# Side-chain changes in a minibinder against a RusA family endonuclease

The target is a RusA family crossover junction endodeoxyribonuclease from Clostridioides mangenotii, a member of a family that cleaves four-way DNA junctions.

Target sequence: MKVEFTIPGECVSKDRPRFNNGHARTTDKTRYFEQSIKYLYGKRHYFEGLIIVSIDIYSKKPKNPSYIRPTKKDIDNMVKAVLDGLNGKAFKDDRYICELHASKHYSNDPRVEVTIEDLI

Starting binder, 70 residues: NESEELKKFLREQLEIMKNHKEDEEEMKQFRKFVIILLKQMLKEVEEDEEFIKEVYKEMKKIYNEIFKNQ

Backbone model:
């Protein structure tokens, strides 16, 4: 089984929780992004075994980029935000991901393209 | 009907998002993302109103926490 799924807009990066006497704004935006992924995934297939996941992240090109690909946010933190959004919705737990591919690109259409596929 | 009331409410929230100004860059990107989601919810209300109600309730709660503390 194979699911291709697009998350519109700029990808969020998973940040470490900050300790303060109030709520952390960055953590709340991450929660919003993760919840929105669950909504957007909707009634798509629920994977019950070993899976392969690909996550291709497209960010808006800045006016004067230093590189041909994005460098501002760490790709591992961006991937973590996407996987946390899918966790419990597309699959039981990300521990069943046996192969993970990720990439960052510039695009005039910011989005995240996710592919989830049964290993066999 | 109830579907039209939800649509009216979602449109009001969309206008609030579109008209907000003077945000830092990260909040600006976040507001753009919220606008995309509200537009998608408006397209889907007719197909599954109860689902959209549940989704919006949860997302509004998180959204209010983000903006009430500014």
């Amino acid at each position: 089984m194979k699911v291709e799924f697009t998350i519109p807009g700029e990808c969020v990066s998973k940040d470490r929780p900050r300790f303060n006497n109030g709520h952390a704004r960055t953590t709340d935006k991450t929660r919003y992004f993760e919840q929105s992924i669950k909504y957007l995934y909707g009634k798509r297939h629920y994977f019950e075994g070993l899976i392969i996941v690909s996550i291709d992240i497209y960010s808006k090109k800045p006016k004067n980029p230093s590189y041909i690909r994005p460098t501002k946010k760490d790709i591992d933190n961006m991937v973590k935000a996407v996987l946390d959004g899918l966790n419990g919705k597309a699959f039981k737990d990300d521990r069943y991901i046996c192969e993970l591919h990720a990439s960052k690109h510039y695009s005039n259409d910011p989005r995240v393209e996710v592919t989830i596929e049964d290993l066999i | 009907n109830e579907s039209e009331e939800l649509k009216k409410f979602l449109r009001e929230q969309l206008e609030i998002m579109k008209n907000h100004k003077e945000d830092e860059e990260e909040m600006k990107q976040f507001r753009k993302f919220v606008i995309i989601l509200l537009k998608q919810m408006l397209k889907e209300v007719e197909e599954d109103e109860e689902f959209i109600k549940e989704v919006y309730k949860e997302m509004k709660k998180i959204y209010n926490e983000i903006f009430k503390n500014q």

The site is mainly helical, with charged target residues (R25, D28, K29, R31) followed by an aromatic-rich surface (Y32, F33, Q35, S36, Y39, L40), and P8 on a neighboring strand. The binder meets it with helices 2 and 3.

All structures here are models, and every verdict on binding is predicted from a modeled interface, not measured. Each mutant is built on and compared with the template, the best design up to that point. Changes always refer to binder residues.

## 1. F51Y

Under F51Y, predicted binding is essentially unaffected. The helix 3 ring still packs on target Y39, now touches target G42, and hydrogen bonds to the Y39 backbone through its new hydroxyl. These additions bring no evident advantage, and the starting design remains the template.

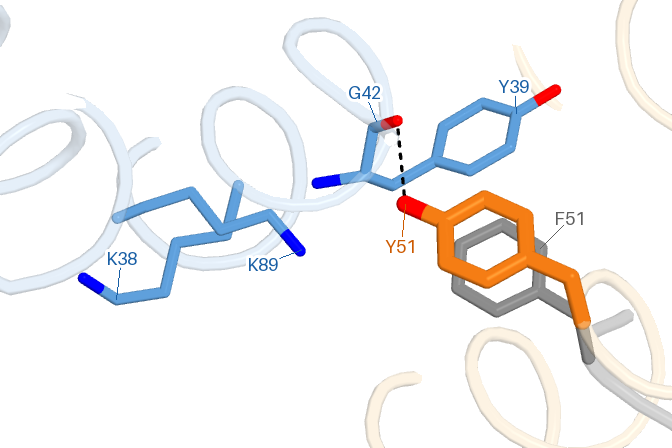
F51Y beside target K38, Y39, G42 and K89, with the old side chain gray, the new one orange and target residues blue. Each close-up shows one of several predicted models, with close polar atoms joined by dashes; a bond that most other predictions lack is treated as absent in the text.

## 2. E44L and I66F

With E44L and I66F, predicted binding goes down, and no reliable pose emerges. In the template, helix 2's E44 hydrogen bonds to target Y39, which a leucine side chain cannot do, and helix 3's I66 rests on target D28 and K29, where a ring may fit poorly. Either change could be responsible, and neither is kept.

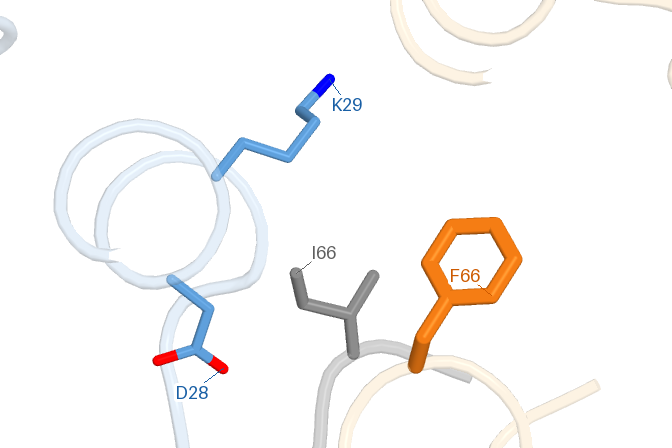
I66F near target D28 and K29, with the mutant laid onto the earlier design's pose.

## 3. Y63L

The binder bearing Y63L is predicted to outperform the template. Both side chains pack on target Y32 from helix 3, so the smaller leucine may simply fit better against that ring. Elsewhere, binder E58 reaches target Q35, while binder M27 loses touch with target R25 and K29. This mutant becomes the template.

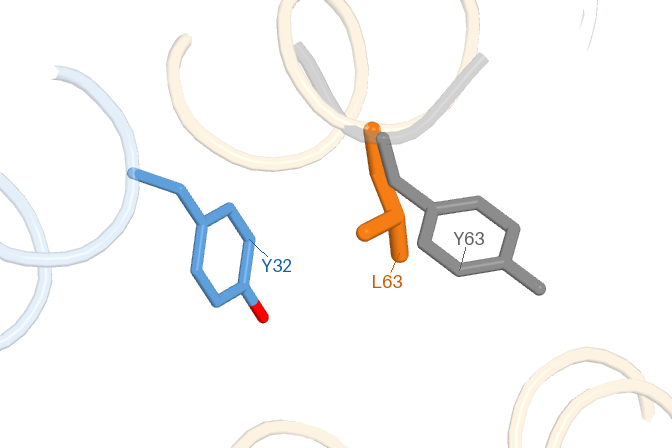
Y63L next to target Y32.

## 4. E65K

Under E65K, modeled binding is better. The helix 3 glutamate forms a salt bridge with target R31 but lies close to the like charge of target D28. Lysine gives up the bridge and sits near the positive R31, so the gain suggests that removing an acid beside D28 matters more. K65 is carried forward.

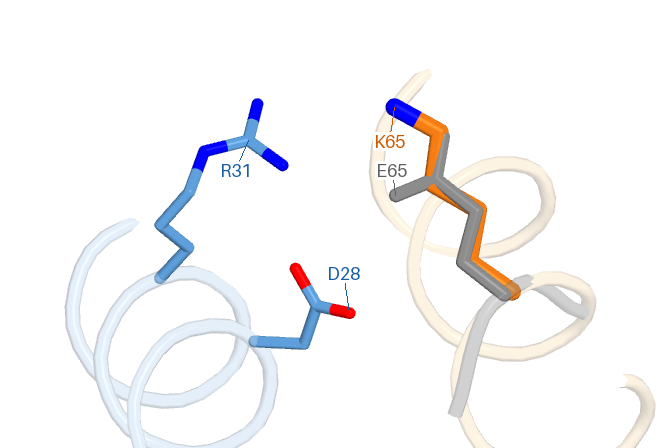
E65K with target D28 and R31.

## 5. L37I and E58K

With L37I and E58K, predicted binding rises sharply. On helix 2, I37 keeps the leucine's packing on target S36, Y39 and L40 but leaves Y32. On helix 3, E58 only grazes target Q35, and K58 has no stable partner. Binder I66 gains a backbone hydrogen bond to target R25, while binder D48 loses its salt bridge to target K43.

The branched isoleucine may suit this surface better, although this mutant cannot separate the changes. Both enter the template.

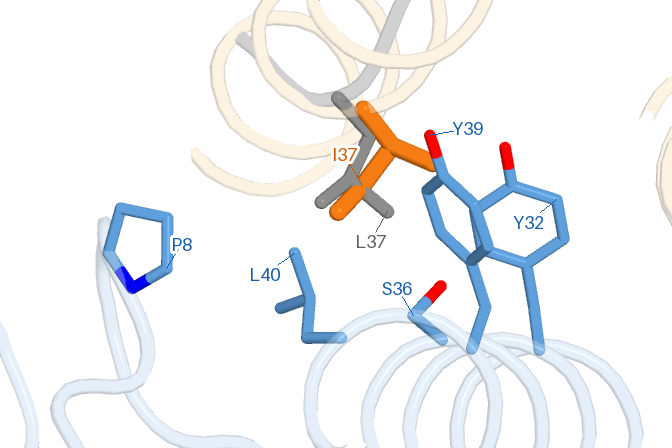
L37I among target P8, Y32, S36, Y39 and L40.

## 6. E26D and M59S

The binder bearing E26D and M59S is expected to perform like the template. The shorter helix 2 acid trades salt bridges with target R16 and K29 for one with K72. On helix 3, serine retains the methionine's contact with target Y32 but no longer reaches Q35 or S36. Either both changes are tolerated or their effects cancel; neither is adopted.

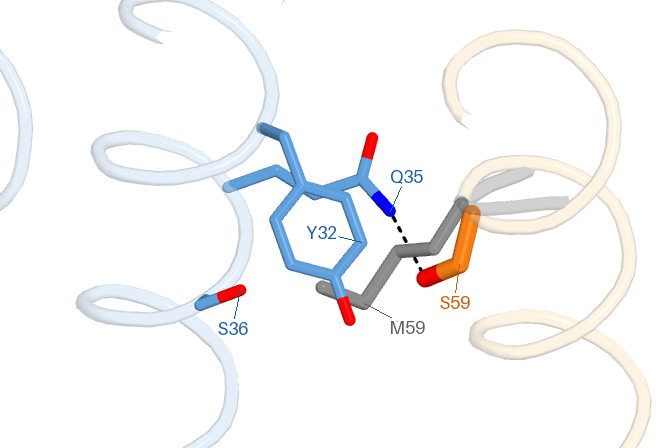
M59S facing target Y32, Q35 and S36.

## 7. I36Y, I52W and V55W

Under I36Y, I52W and V55W, predicted binding is far worse, and the binder cannot be placed with confidence. In the template, I36 on helix 2 packs on target P8, while I52 and V55 on helix 3 pack on target Y39. Large rings probably overfill these spaces, though no single change can be blamed. The template stands.

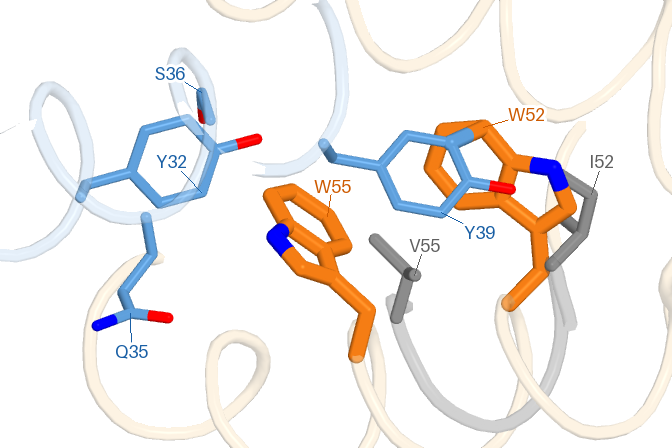
V55W and I52W with target Y32, Q35, S36 and Y39.

## 8. I52Y

With I52Y alone, predicted binding falls steeply. Tyrosine packs on target Y39 just as isoleucine does, so the contacts do not explain the loss. Together with mutant 7, the result suggests that this position has too little room for an aromatic ring. I52 stays.

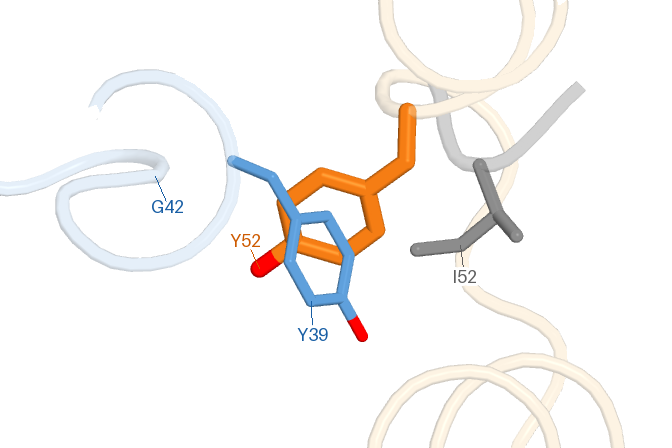
I52Y near target Y39 and G42, with the old binder laid onto the new pose.

## 9. F51Y, K53R and M59Q

The binder bearing F51Y, K53R and M59Q, all on helix 3, is predicted to outperform the template. Position 51 still packs on target Y39, and position 53 has no lasting target contact before or after. Methionine 59 packs on target Y32, Q35 and S36, whereas glutamine keeps the Y32 packing and hydrogen bonds to Y32 and Q35.

An amide suits these polar partners, and F51Y alone was neutral earlier, so M59Q is a plausible but unisolated cause. All three are carried forward.

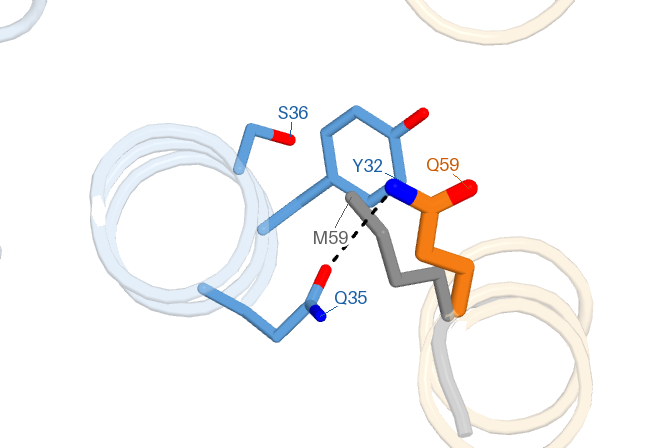
M59Q beside target Y32, Q35 and S36.

## 10. I36K and K58E

Under I36K and K58E, computed binding is about the same. K36 packs on target P8 as isoleucine does, presumably through the hydrocarbon part of its side chain. Restoring E58 adds only a glancing contact with target Q35. The template is retained.

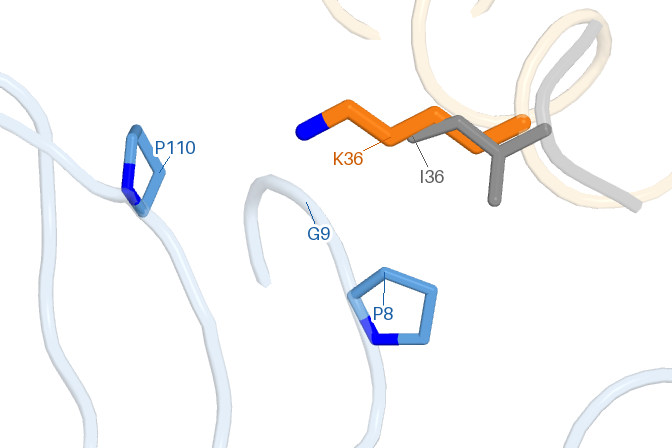
I36K with target P8, G9 and P110.

## 11. F33I and F67D

With F33I and F67D, predicted binding drops greatly. Binder F33, on helix 2, packs on target P8, Y32, F33 and S36, whereas isoleucine only brushes its target neighbors. In the binder's terminal loop, D67 loses the phenylalanine's faint contact with target R25. The pose shifts, separating binder M27 from target K29 and binder Q29 from target E10.

Losing the well-packed ring at 33 is the likelier cause, though it is not tested alone. Both changes are discarded.

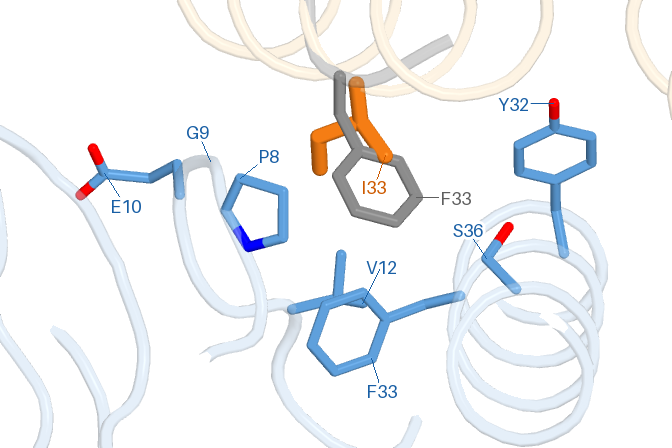
F33I among target P8, G9, E10, V12, Y32, F33 and S36.

## 12. Q13T, K32E and I36K

The binder bearing Q13T, K32E and I36K is expected to match the template. Position 13, on helix 1, makes no persistent target contact in either form. On helix 2, K32E removes a like charge near target K60 without forming a salt bridge, and K36 again packs on target P8. Relieving that repulsion yields no net gain here, and the template stays.

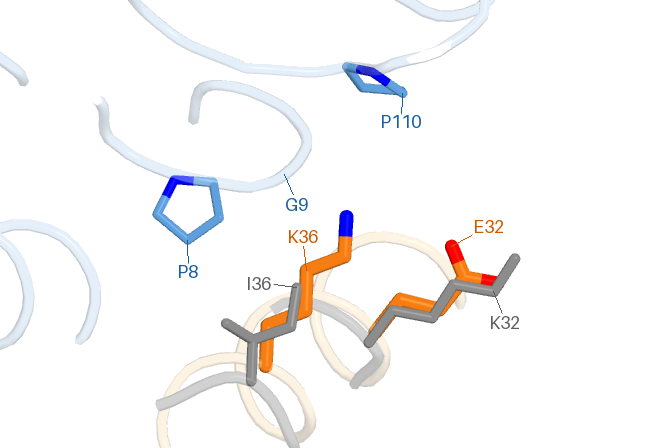
I36K and K32E, with target P8, G9 and P110.

## 13. I36K, E44D and I52V

Under I36K, E44D and I52V, predicted binding is little changed. K36 keeps the contact with target P8, D44 the hydrogen bond to target Y39, and V52 the packing on that tyrosine. Binder I37 and Q40 lose their contacts with Y39, which apparently tolerates some loosening around it. None of the changes is kept.

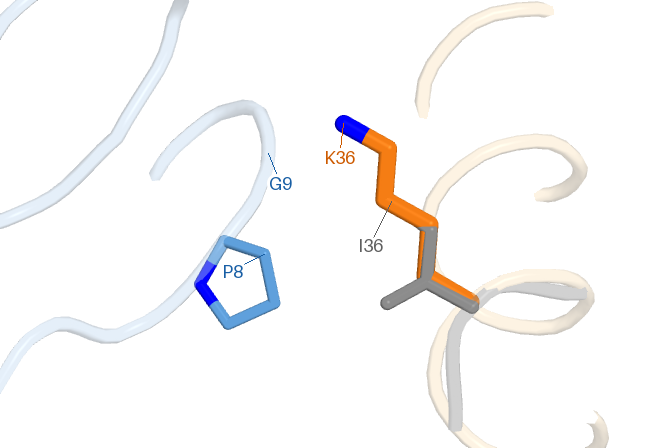
I36K near target P8 and G9.

## 14. I36K, I52V and V55A

With I36K, I52V and V55A, modeled binding stays put. K36 now only skims target P8 and G9, while the smaller V52 and A55 still pack on target Y39. Binder I37 and Q40 again disengage from Y39, but binder Y51 gains hydrogen bonds to the target backbone at K38 and Y39 and packs on G42, perhaps compensating. The template is unchanged.

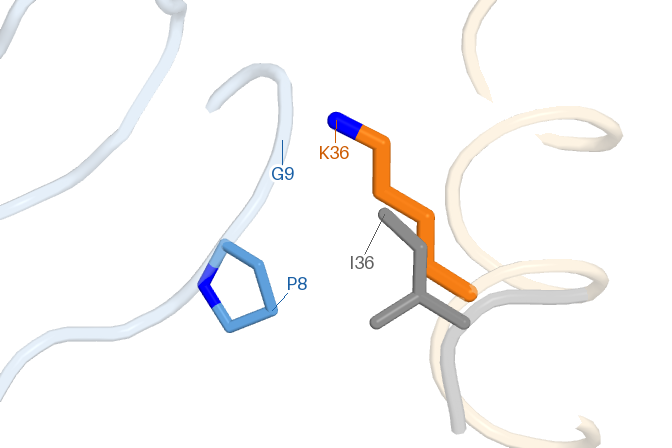
I36K alongside target P8 and G9.

## 15. V34M and Q40F

The binder bearing V34M and Q40F, both on helix 2, is predicted to fall far below the template. M34 packs on target Y32 as valine does. F40 still packs on target Y39 and reaches P8, but the backbone hydrogen bond between position 40 and Y39 disappears. Binder Q59 also loses its hydrogen bond to Y32, and binder I66 leaves target K29.

New polar contacts from binder D48 and Y51 do not rescue the mutant. Added bulk at either position may disturb the fit, and both changes are dropped.

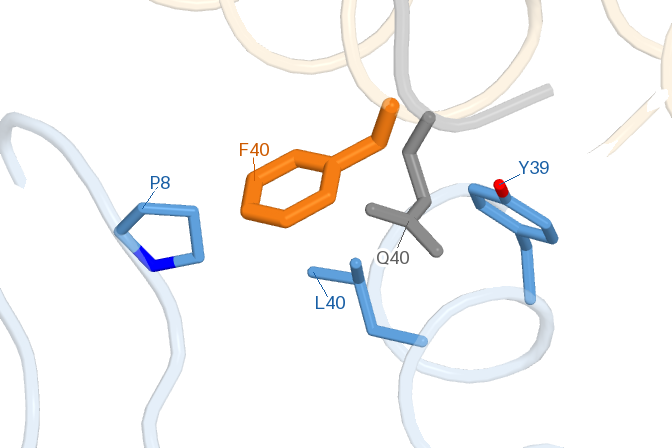
Q40F with target P8, Y39 and L40.

## 16. I52V

Under I52V alone, predicted binding is much the same. Valine makes only light contact with target Y39, and binder F33, I37 and Q40 each lose an interaction, while binder D48 regains its salt bridge to target K43. Position 52 thus seems to accept shrinkage far more readily than a ring. The template keeps isoleucine.

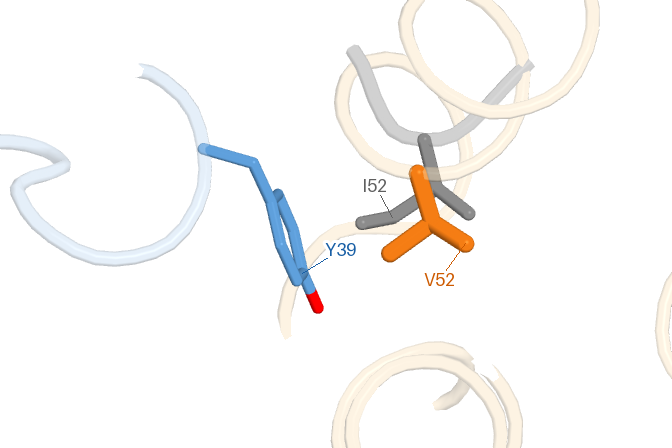
I52V beside target Y39.

## 17. K58E

With K58E alone, predicted binding holds level. Neither side chain engages the target steadily, which probably explains the indifference to charge. This points to L37I as the main source of the gain in mutant 5, although the background has since changed. K58 remains.

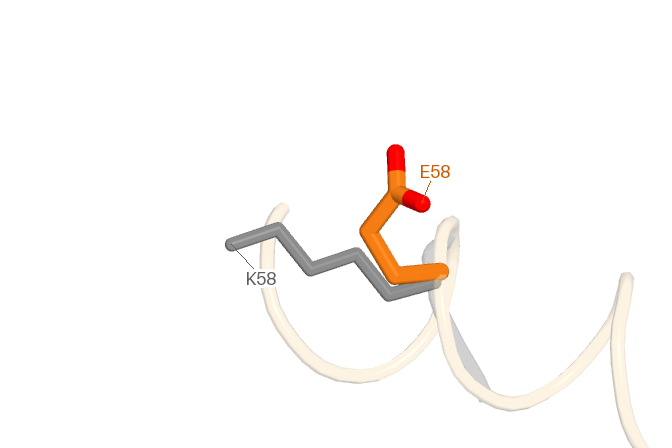
K58E, with no target residue close enough to be drawn.

## 18. E44D and K58E

The binder bearing E44D and K58E is expected to perform on a par with the template. Aspartate preserves the hydrogen bond to target Y39, and E58 merely grazes target Q35. Either acid appears adequate at position 44, and the template is kept.

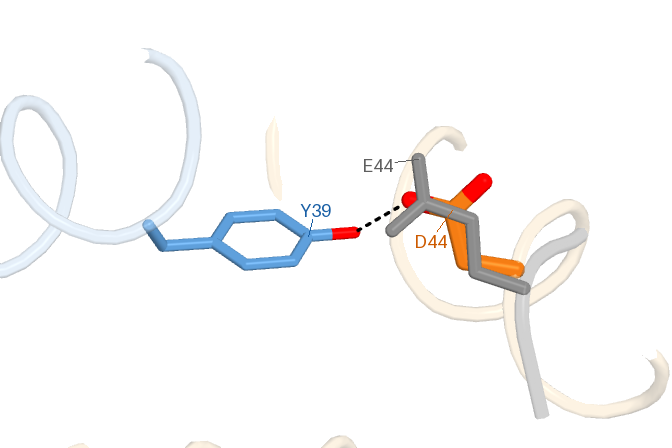
E44D next to target Y39.

## The final design and the target's preferences

Mutant 9 is the best design overall, carrying L37I, F51Y, K53R, E58K, M59Q, Y63L and E65K. Its modeled interface is confident, and its predicted binding is far better than that of the starting design.

Final sequence: NESEELKKFLREQLEIMKNHKEDEEEMKQFRKFVIIILKQMLKEVEEDEEYIREVYKKQKKILNKIFKNQ

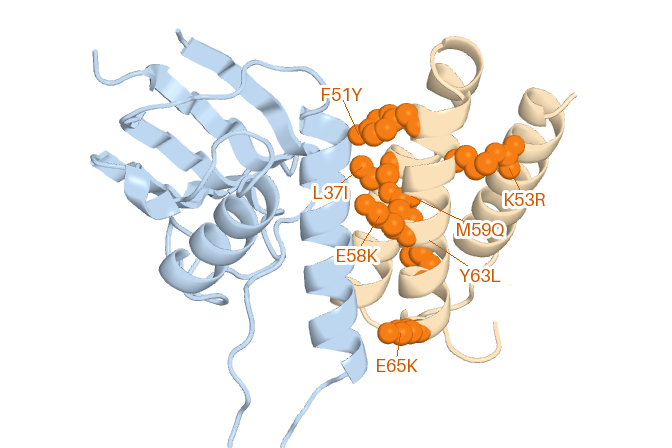
The whole final complex, with the target pale blue, the binder pale orange and side chains that differ from the start as orange spheres.

The predictions favor close packing around target Y32 and Y39. Binder F30, F33, V34, I62 and L63 surround Y32, with leucine preferred to tyrosine at 63 and an aromatic ring probably needed at 33, which also reaches target P8. Glutamine at 59 supplies hydrogen bonds to target Y32 and Q35. Around Y39, the models favor isoleucine at 37, a compact aliphatic residue at 52 and 55, phenylalanine or tyrosine at 51, and a hydrogen-bonding acid at 44. Near target D28, lysine at 65 is preferred to glutamate, while binder positions 36 and 58 tolerate lysine as well as their original residues.

The clearest thing to avoid is an aromatic ring at 52. The predictions also disfavor the pairs F33I with F67D, V34M with Q40F, and E44L with I66F, though individual blame is unresolved. Overall, they favor modest side chains that fit the target's tyrosines over extra bulk.